Client: My target is a bacterial PilT domain protein, and I have a 79-residue minibinder for it.

Target: MKLLLDTHIVLWWLGMPERLRPEVHRTIADSDNLVFFSAVNSWEIAIKVSLGKLPVLDLEEMHRDLEKDYIRPLPVLPEHTQALVDLPWLHKDPFDRLLLAQAQHEELTLVTRDEAILAYPVSLLQG

Starting binder: QVEVEELSVPNRLARIWLRSLPRMAAYTAAAQGEDPDVAYARLLEELRRVARSYGVDPVTDPRAFVERFFEYLDDDDDQ

Predicted structure:
């Protein structure tokens, strides 16, 4: 499988992995799968740190820790932003919408804990 | 000192936060022309301020700190 993690899944993986469904944890850990985190994940965290809503966090340390588990960075490309035009407005979170657009365009399965996005025409794995 | 604290903190996310302090202190000190130890003390106090806001210290109870962090993350504004 080819997986894209949403921001909450990235943070659960690092901080609370036992809270992930056992199947989801196993799927992310399986070396036969390709697993990505997005620049969108990093952007969401950076925004919250800069607003003083989250503790100071060096994103380079976070990225290195993820890559030790073979969770690879996925950049945001213009094609991903263009895909937003065709994405239905089923909810308002701009970070989730761009992740959904990336997952659709790159044919990835988005791993998320948010049941509200199950209505999107994107392959999903509930975390 | 940071390495010792890092080794004694079992939670990866809490460890990332603690490892962030010296690196961010070095970047901040260079940008502002100040002593890195002064910058480190300031950033450590900022982490302590967040910990007081959460009611939990990430060193003594990293799991509870992470749970509180997710509660604040989920309650955050959409922007």

What is the site like?

Consultant: The target offers a largely nonpolar surface around L11, W12, L14, G15, M16 and L54 to L57, beside acidic D58, E60, E61, D65 and D69. The binder meets it mainly with its first and third helices. Every structure and binding change here is a computational prediction, not an observation. Each step changes the binder and is compared with the reference, the best design so far, which stays in place unless I say otherwise.

Client: Before I order V66F+F70Y, is it predicted to hurt binding?

Consultant: Yes, predicted binding suffers. Binder V66 lies against target G15 and M16, and F70 against L11, W12 and M16. Extra bulk and a hydroxyl may fit poorly there, but the variant has no reliable modelled placement, so its new contacts are unknown.

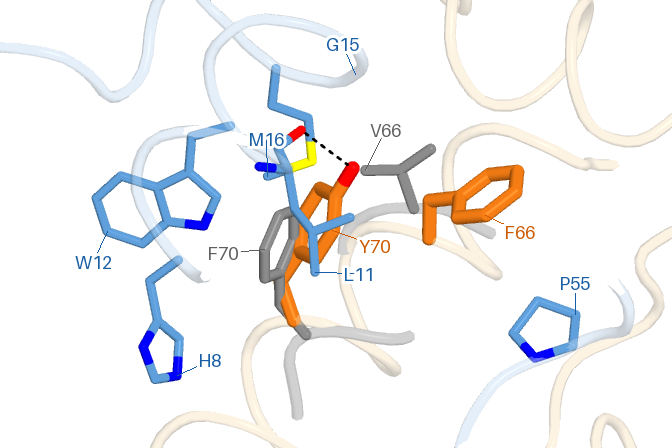
Binder F70Y and V66F near target L11, W12, G15 and M16, with old side chains gray, new ones orange and target residues blue. The close-ups each come from a single predicted structure, whose polar contacts are dashed; the text follows the consensus of the predictions, so the two can differ.

Client: Claim: L13R+F69D is a better predicted binder than the reference. Agree?

Consultant: Disagree; it is predicted to bind worse, with no dependable pose. Binder L13 touches target L11, L14 and G15, while F69 touches L11, L54 and P55. Charges on these nonpolar surfaces would probably shed water without finding partners.

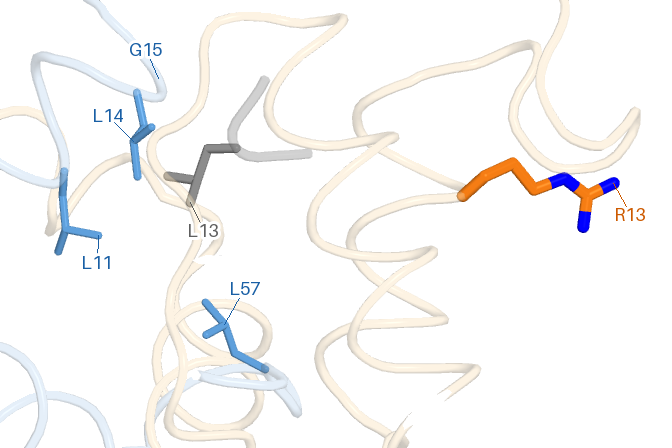
Binder L13R, laid onto the earlier pose, near target L11, L14, G15 and L57.

Client: Is I16F+R23D likely to gain or lose affinity?

Consultant: Likely to lose it, and the model cannot settle on a complex. Binder I16 nestles among target L14, L57, M62 and D65, where a ring may crowd. Binder R23 forms salt bridges with target D58, E60 and E61, which should repel aspartate.

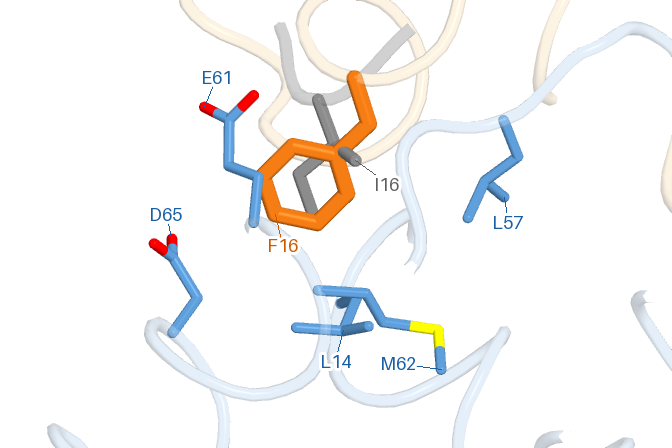
Binder I16F near target L14, L57, M62 and D65.

Client: Would R23H+F70Y hurt binding?

Consultant: Yes, in the prediction, and its placement is uncertain. Histidine is shorter than arginine and mostly neutral, so probably a poor partner for the target's acids. Tyrosine again brings a hydroxyl toward nonpolar residues. Either could be responsible.

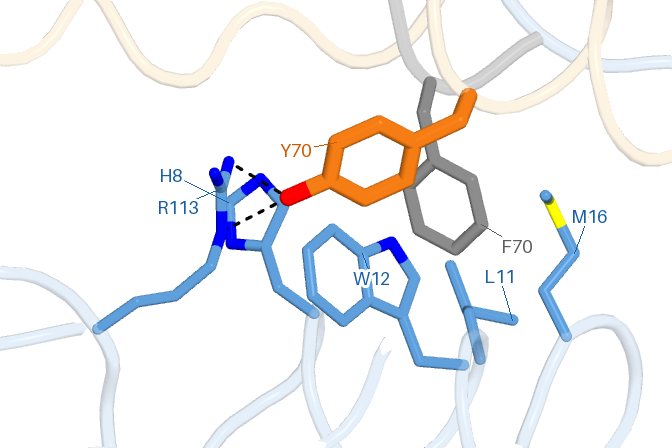
Binder F70Y near target L11, W12 and M16.

Client: Suppose I claim R23M+E67S binds better in the model.

Consultant: I disagree; it is predicted to bind worse, without a trustworthy pose. Methionine offers length but no charge for salt bridges, and serine may be too short to keep binder E67's contact with target M16.

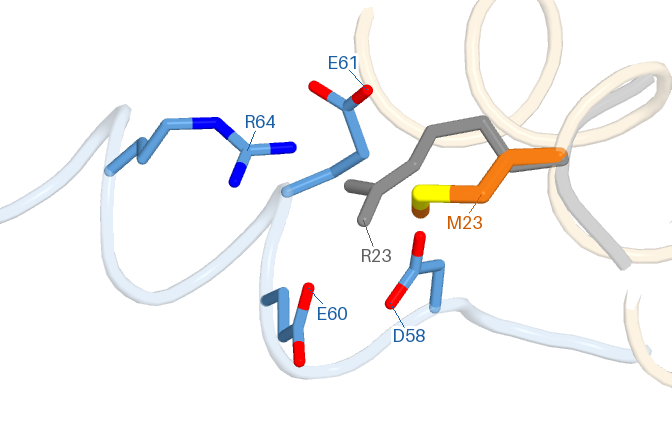
Binder R23M, laid onto the earlier pose, near target D58, E60 and E61.

Client: Assess W17K+R19K: gain or loss?

Consultant: A predicted loss, with the complex unresolved. Binder W17 rests on target P55 and L57, unpromising neighbours for a charge. Binder R19 pairs with target E61; lysine keeps that charge, so W17K is my stronger suspect.

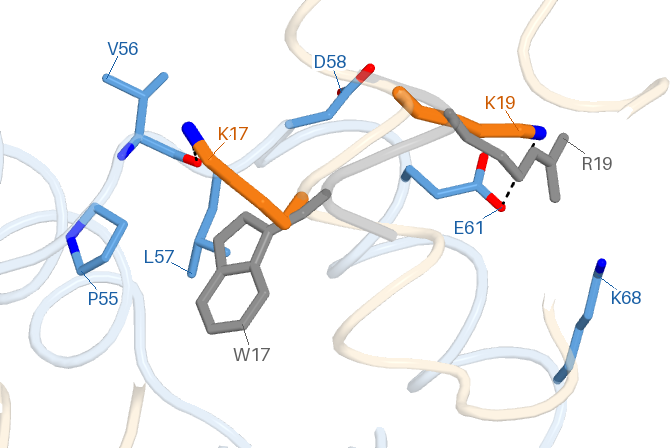
Binder W17K and R19K near target P55, L57 and E61.

Client: Before I order R12H+D74W, does it hurt?

Consultant: Yes, modelled binding suffers and no clear pose emerges. Binder R12 forms salt bridges with target D65 and D69, and binder D74 hydrogen-bonds to target H8. The replacements probably preserve those polar interactions poorly.

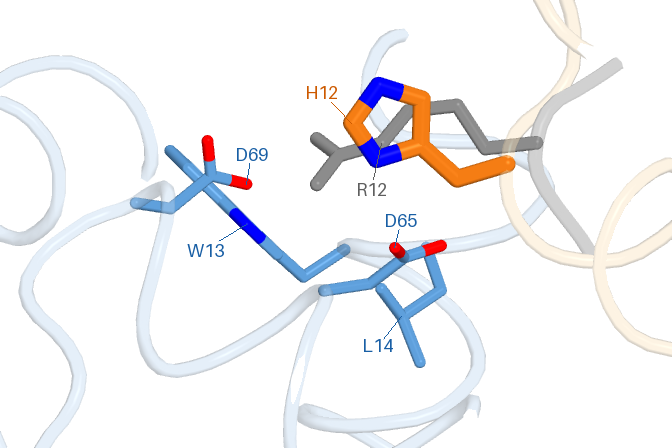
Binder R12H near target L14, D65 and D69.

Client: Claim: R63K+D78E improves predicted binding. Agree?

Consultant: Disagree; it is predicted to be about equal, so the reference stays. Binder R63's salt bridge to target E18 disappears, and position 78 has no lasting contact either way. Binder D74 gains a bridge to target R19, while V66 loses target M16. The E18 bridge seems dispensable.

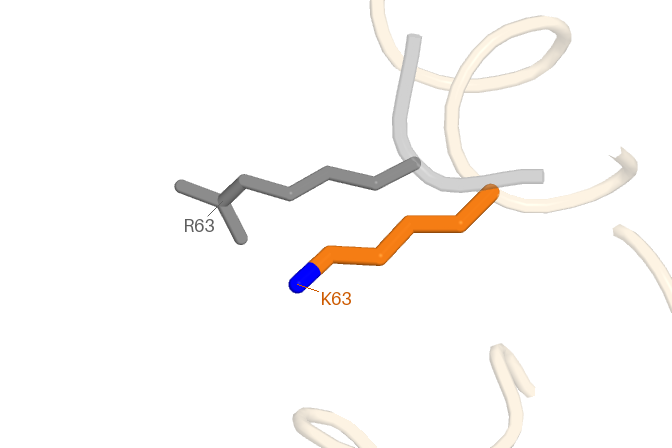
Binder R63K, with the old binder laid onto the new pose and no target residue close enough to draw.

Client: Is R63H+F70Q likely to gain or lose affinity?

Consultant: Likely to lose it, with no convincing placement. The E18 bridge looked expendable, so I suspect the glutamine, a polar amide replacing a ring against target L11, W12 and M16.

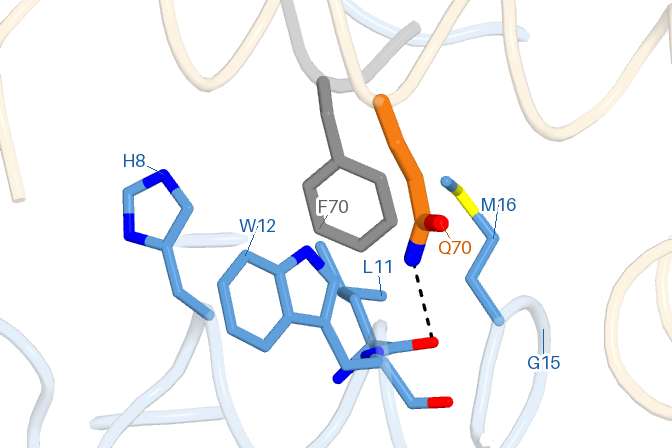
Binder F70Q near target L11, W12 and M16.

Client: Does R23E+E67K hurt binding?

Consultant: Yes, predicted binding falls, and the pose is doubtful. Glutamate at binder 23 would face the target acids that arginine paired with. The charge reversal at binder 67, beside target M16, may contribute too.

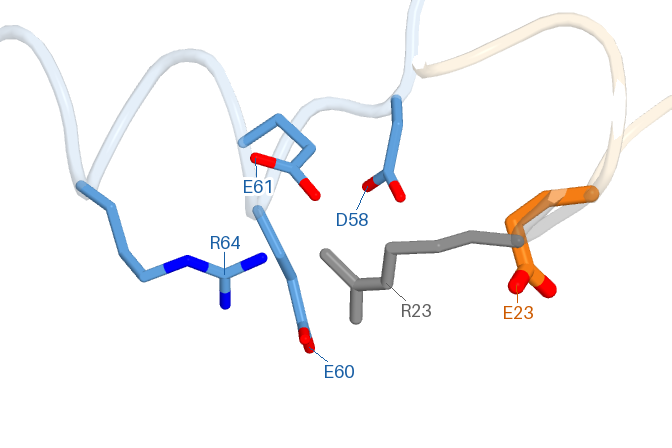
Binder R23E near target D58, E60 and E61.

Client: Agree or disagree: S20F+F70T is the better predicted binder?

Consultant: Disagree; it comes out worse, and the model cannot place it reliably. Binder S20 sits against target L57 and D58, hydrogen-bonding to the D58 backbone. Phenylalanine lacks its hydroxyl and may crowd, while threonine probably underfills F70's space.

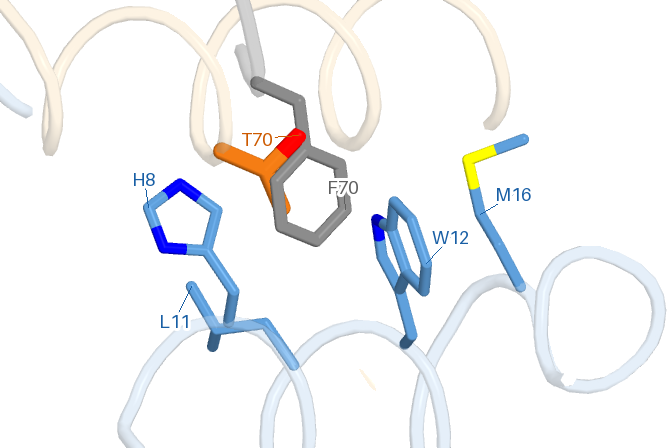
Binder F70T near target L11, W12 and M16.

Client: Assess R63D+F70L: gain or loss?

Consultant: A predicted gain, and it becomes the reference. Binder L70 keeps target L11, W12 and M16 and adds G15, and D74 now touches target W12. Binder D63 has no lasting contact, and R12 loses target L14 and D65. Leucine plausibly fits the nonpolar patch better, though neither change is isolated.

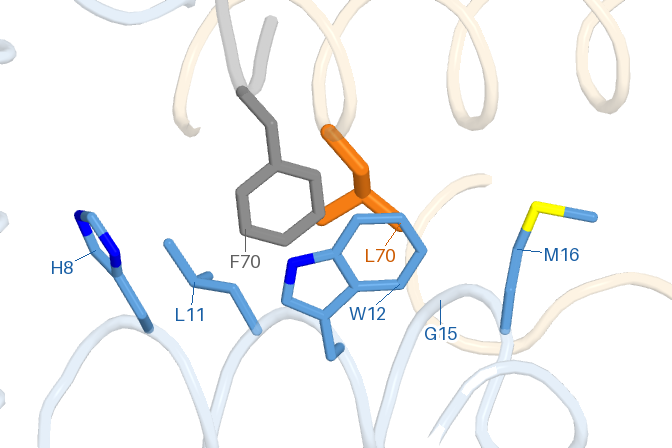
Binder F70L near target L11, W12, G15 and M16.

Client: Before I order R12D+L13M, does it hurt?

Consultant: Yes, predicted binding suffers badly, with no credible pose. Aspartate would turn binder R12's remaining salt bridge, to target D69, into repulsion. Methionine stays nonpolar but may fit target L11, L14 and G15 differently.

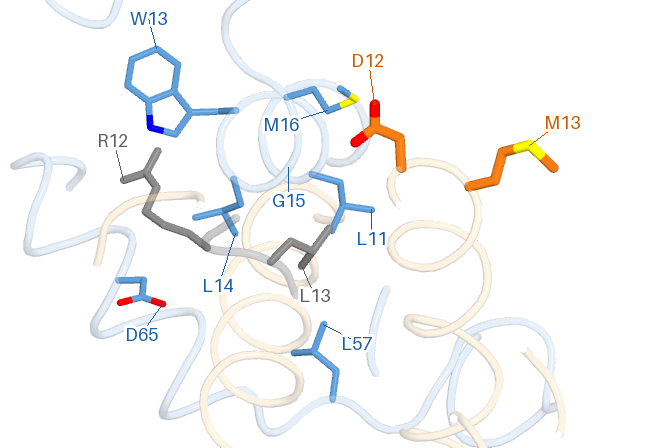
Binder L13M and R12D, laid onto the earlier pose, near target L11, L14, G15 and D65.

Client: Claim: W17M+F69L beats the reference. Agree?

Consultant: Agree, it is predicted to bind far better and becomes the reference, retaining R63D+F70L. Binder M17 keeps target P55 and trades L57 for V56. Binder L69 keeps L54 but drops L11 and P55, and binder L13 also loses L11. Meanwhile binder R12 regains target L14 and D65. Smaller nonpolar side chains may let the helices seat better, though the contacts do not fully explain so large a gain.

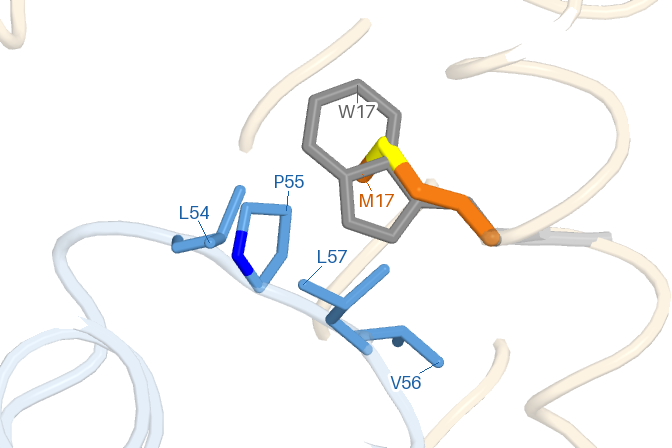
Binder W17M near target P55, V56 and L57.

Client: Is L47I+V66A likely to gain or lose affinity?

Consultant: Likely to lose a great deal. Binder 47, in the second helix, shifts from target P55 to V56, while A66 still touches G15. Binder L21 loses target V56 and R23 lies less snugly against D58 and E61, although M17 gains L57 and L69 gains P55. This reshuffling does not clearly explain the drop.

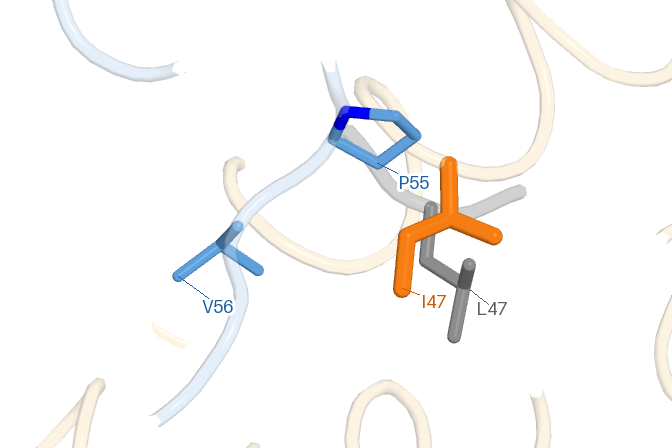
Binder L47I near target P55 and V56.

Client: Would M17K+R19I hurt binding?

Consultant: Yes, severely in the prediction, and the pose is unreliable. Lysine again puts a charge beside nonpolar target P55 and V56, and isoleucine cannot keep binder R19's salt bridge to target E61.

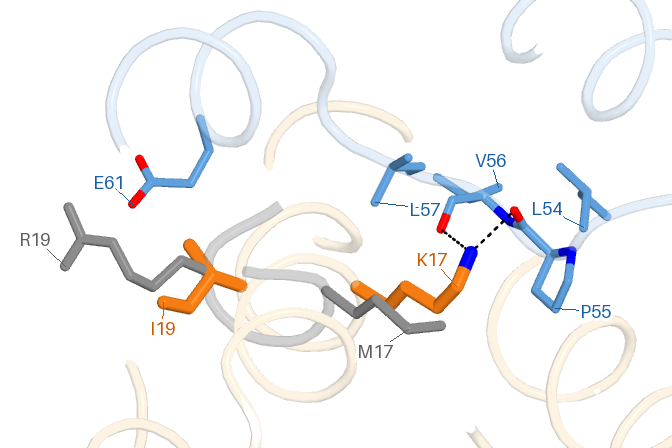
Binder M17K and R19I near target P55, V56 and E61.

Client: Suppose I claim I16A+L70V is the better predicted binder.

Consultant: I disagree; it is predicted to be far worse, with no settled complex. Both changes shrink well-surrounded side chains, probably leaving gaps by target L14, L57 and M62, and by L11, W12 and M16.

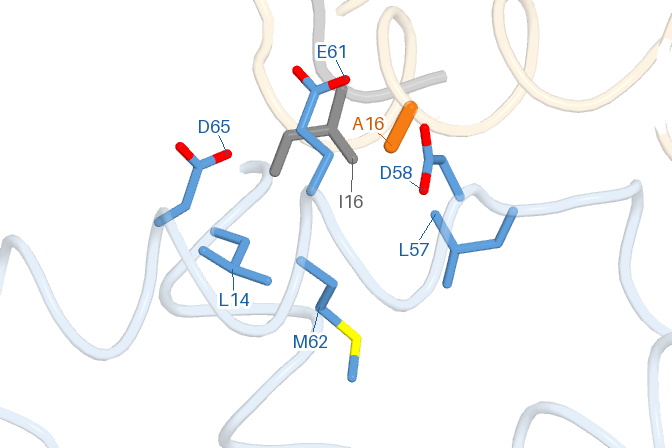
Binder I16A near target L14, L57 and M62.

Client: Assess R19D+L21N: gain or loss?

Consultant: A large predicted loss. Binder D19 gives up the bridge to target E61, and N21 only grazes V56, where leucine rested. Binder R12 and R23 lose their bridges to target D65 and E60, and I16 loses L14. Despite some new contacts elsewhere, the first helix's hold appears loosened.

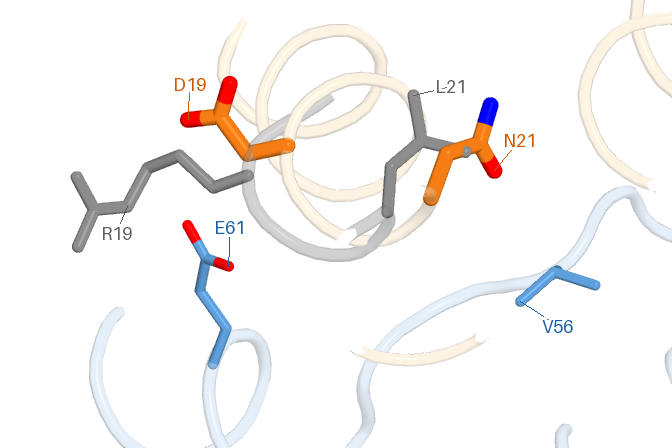
Binder R19D and L21N near target V56 and E61.

Client: Before I order L43M+E67F, does it hurt?

Consultant: Yes, predicted binding drops sharply. Binder 43 loses its faint contact with target V56. Binder F67 touches target W12, M16 and R19, but gives up glutamate's salt bridge to that arginine. Binder R12 loses its bonds to target D65, and S20 its hydrogen bond to D58. The added nonpolar contact apparently cannot compensate.

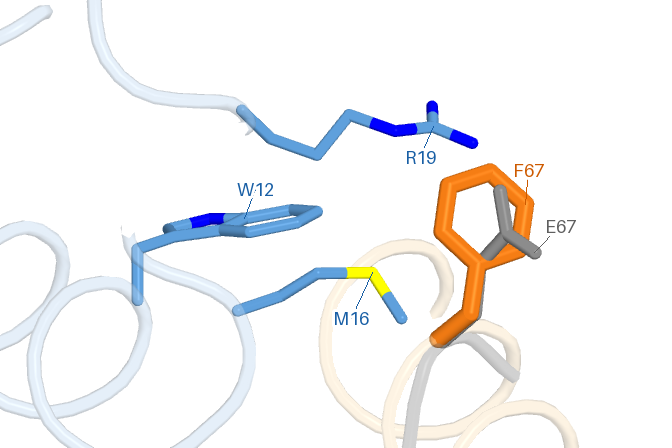
Binder E67F near target W12, M16 and R19.

Client: Which design is best overall?

Consultant: The one carrying W17M+R63D+F69L+F70L, predicted to bind far better than the start, with a confidently modelled interface.

Final binder: QVEVEELSVPNRLARIMLRSLPRMAAYTAAAQGEDPDVAYARLLEELRRVARSYGVDPVTDPDAFVERLLEYLDDDDDQ

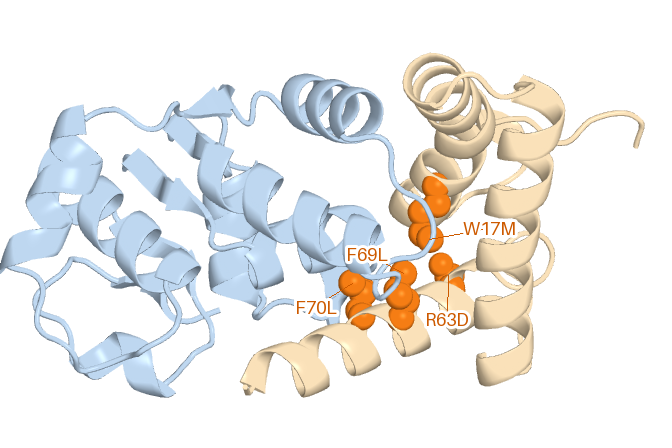
The whole final complex, target pale blue and binder pale orange, with side chains that differ from the start as orange spheres.

Client: So what does this target want from a binder?

Consultant: The predictions favor medium-sized nonpolar side chains over its hydrophobic surface: binder L13 and I16 around target L14, M17, L21 and L47 along P55 and V56, V66 at G15, L69 at L54, and L70 against L11, W12 and M16. They favor arginines at binder 12, 19 and 23 facing the target's acids, small S20 at the D58 backbone, and acidic E67 and D74 near target R19 and H8. Binder 63 seems to need no target contact.

They disfavor polar or charged groups on the nonpolar patches, removing or reversing those arginines' charges, and much larger or smaller residues at binder 16 and 66. Since the changes always come in pairs, each single-position preference remains an inference.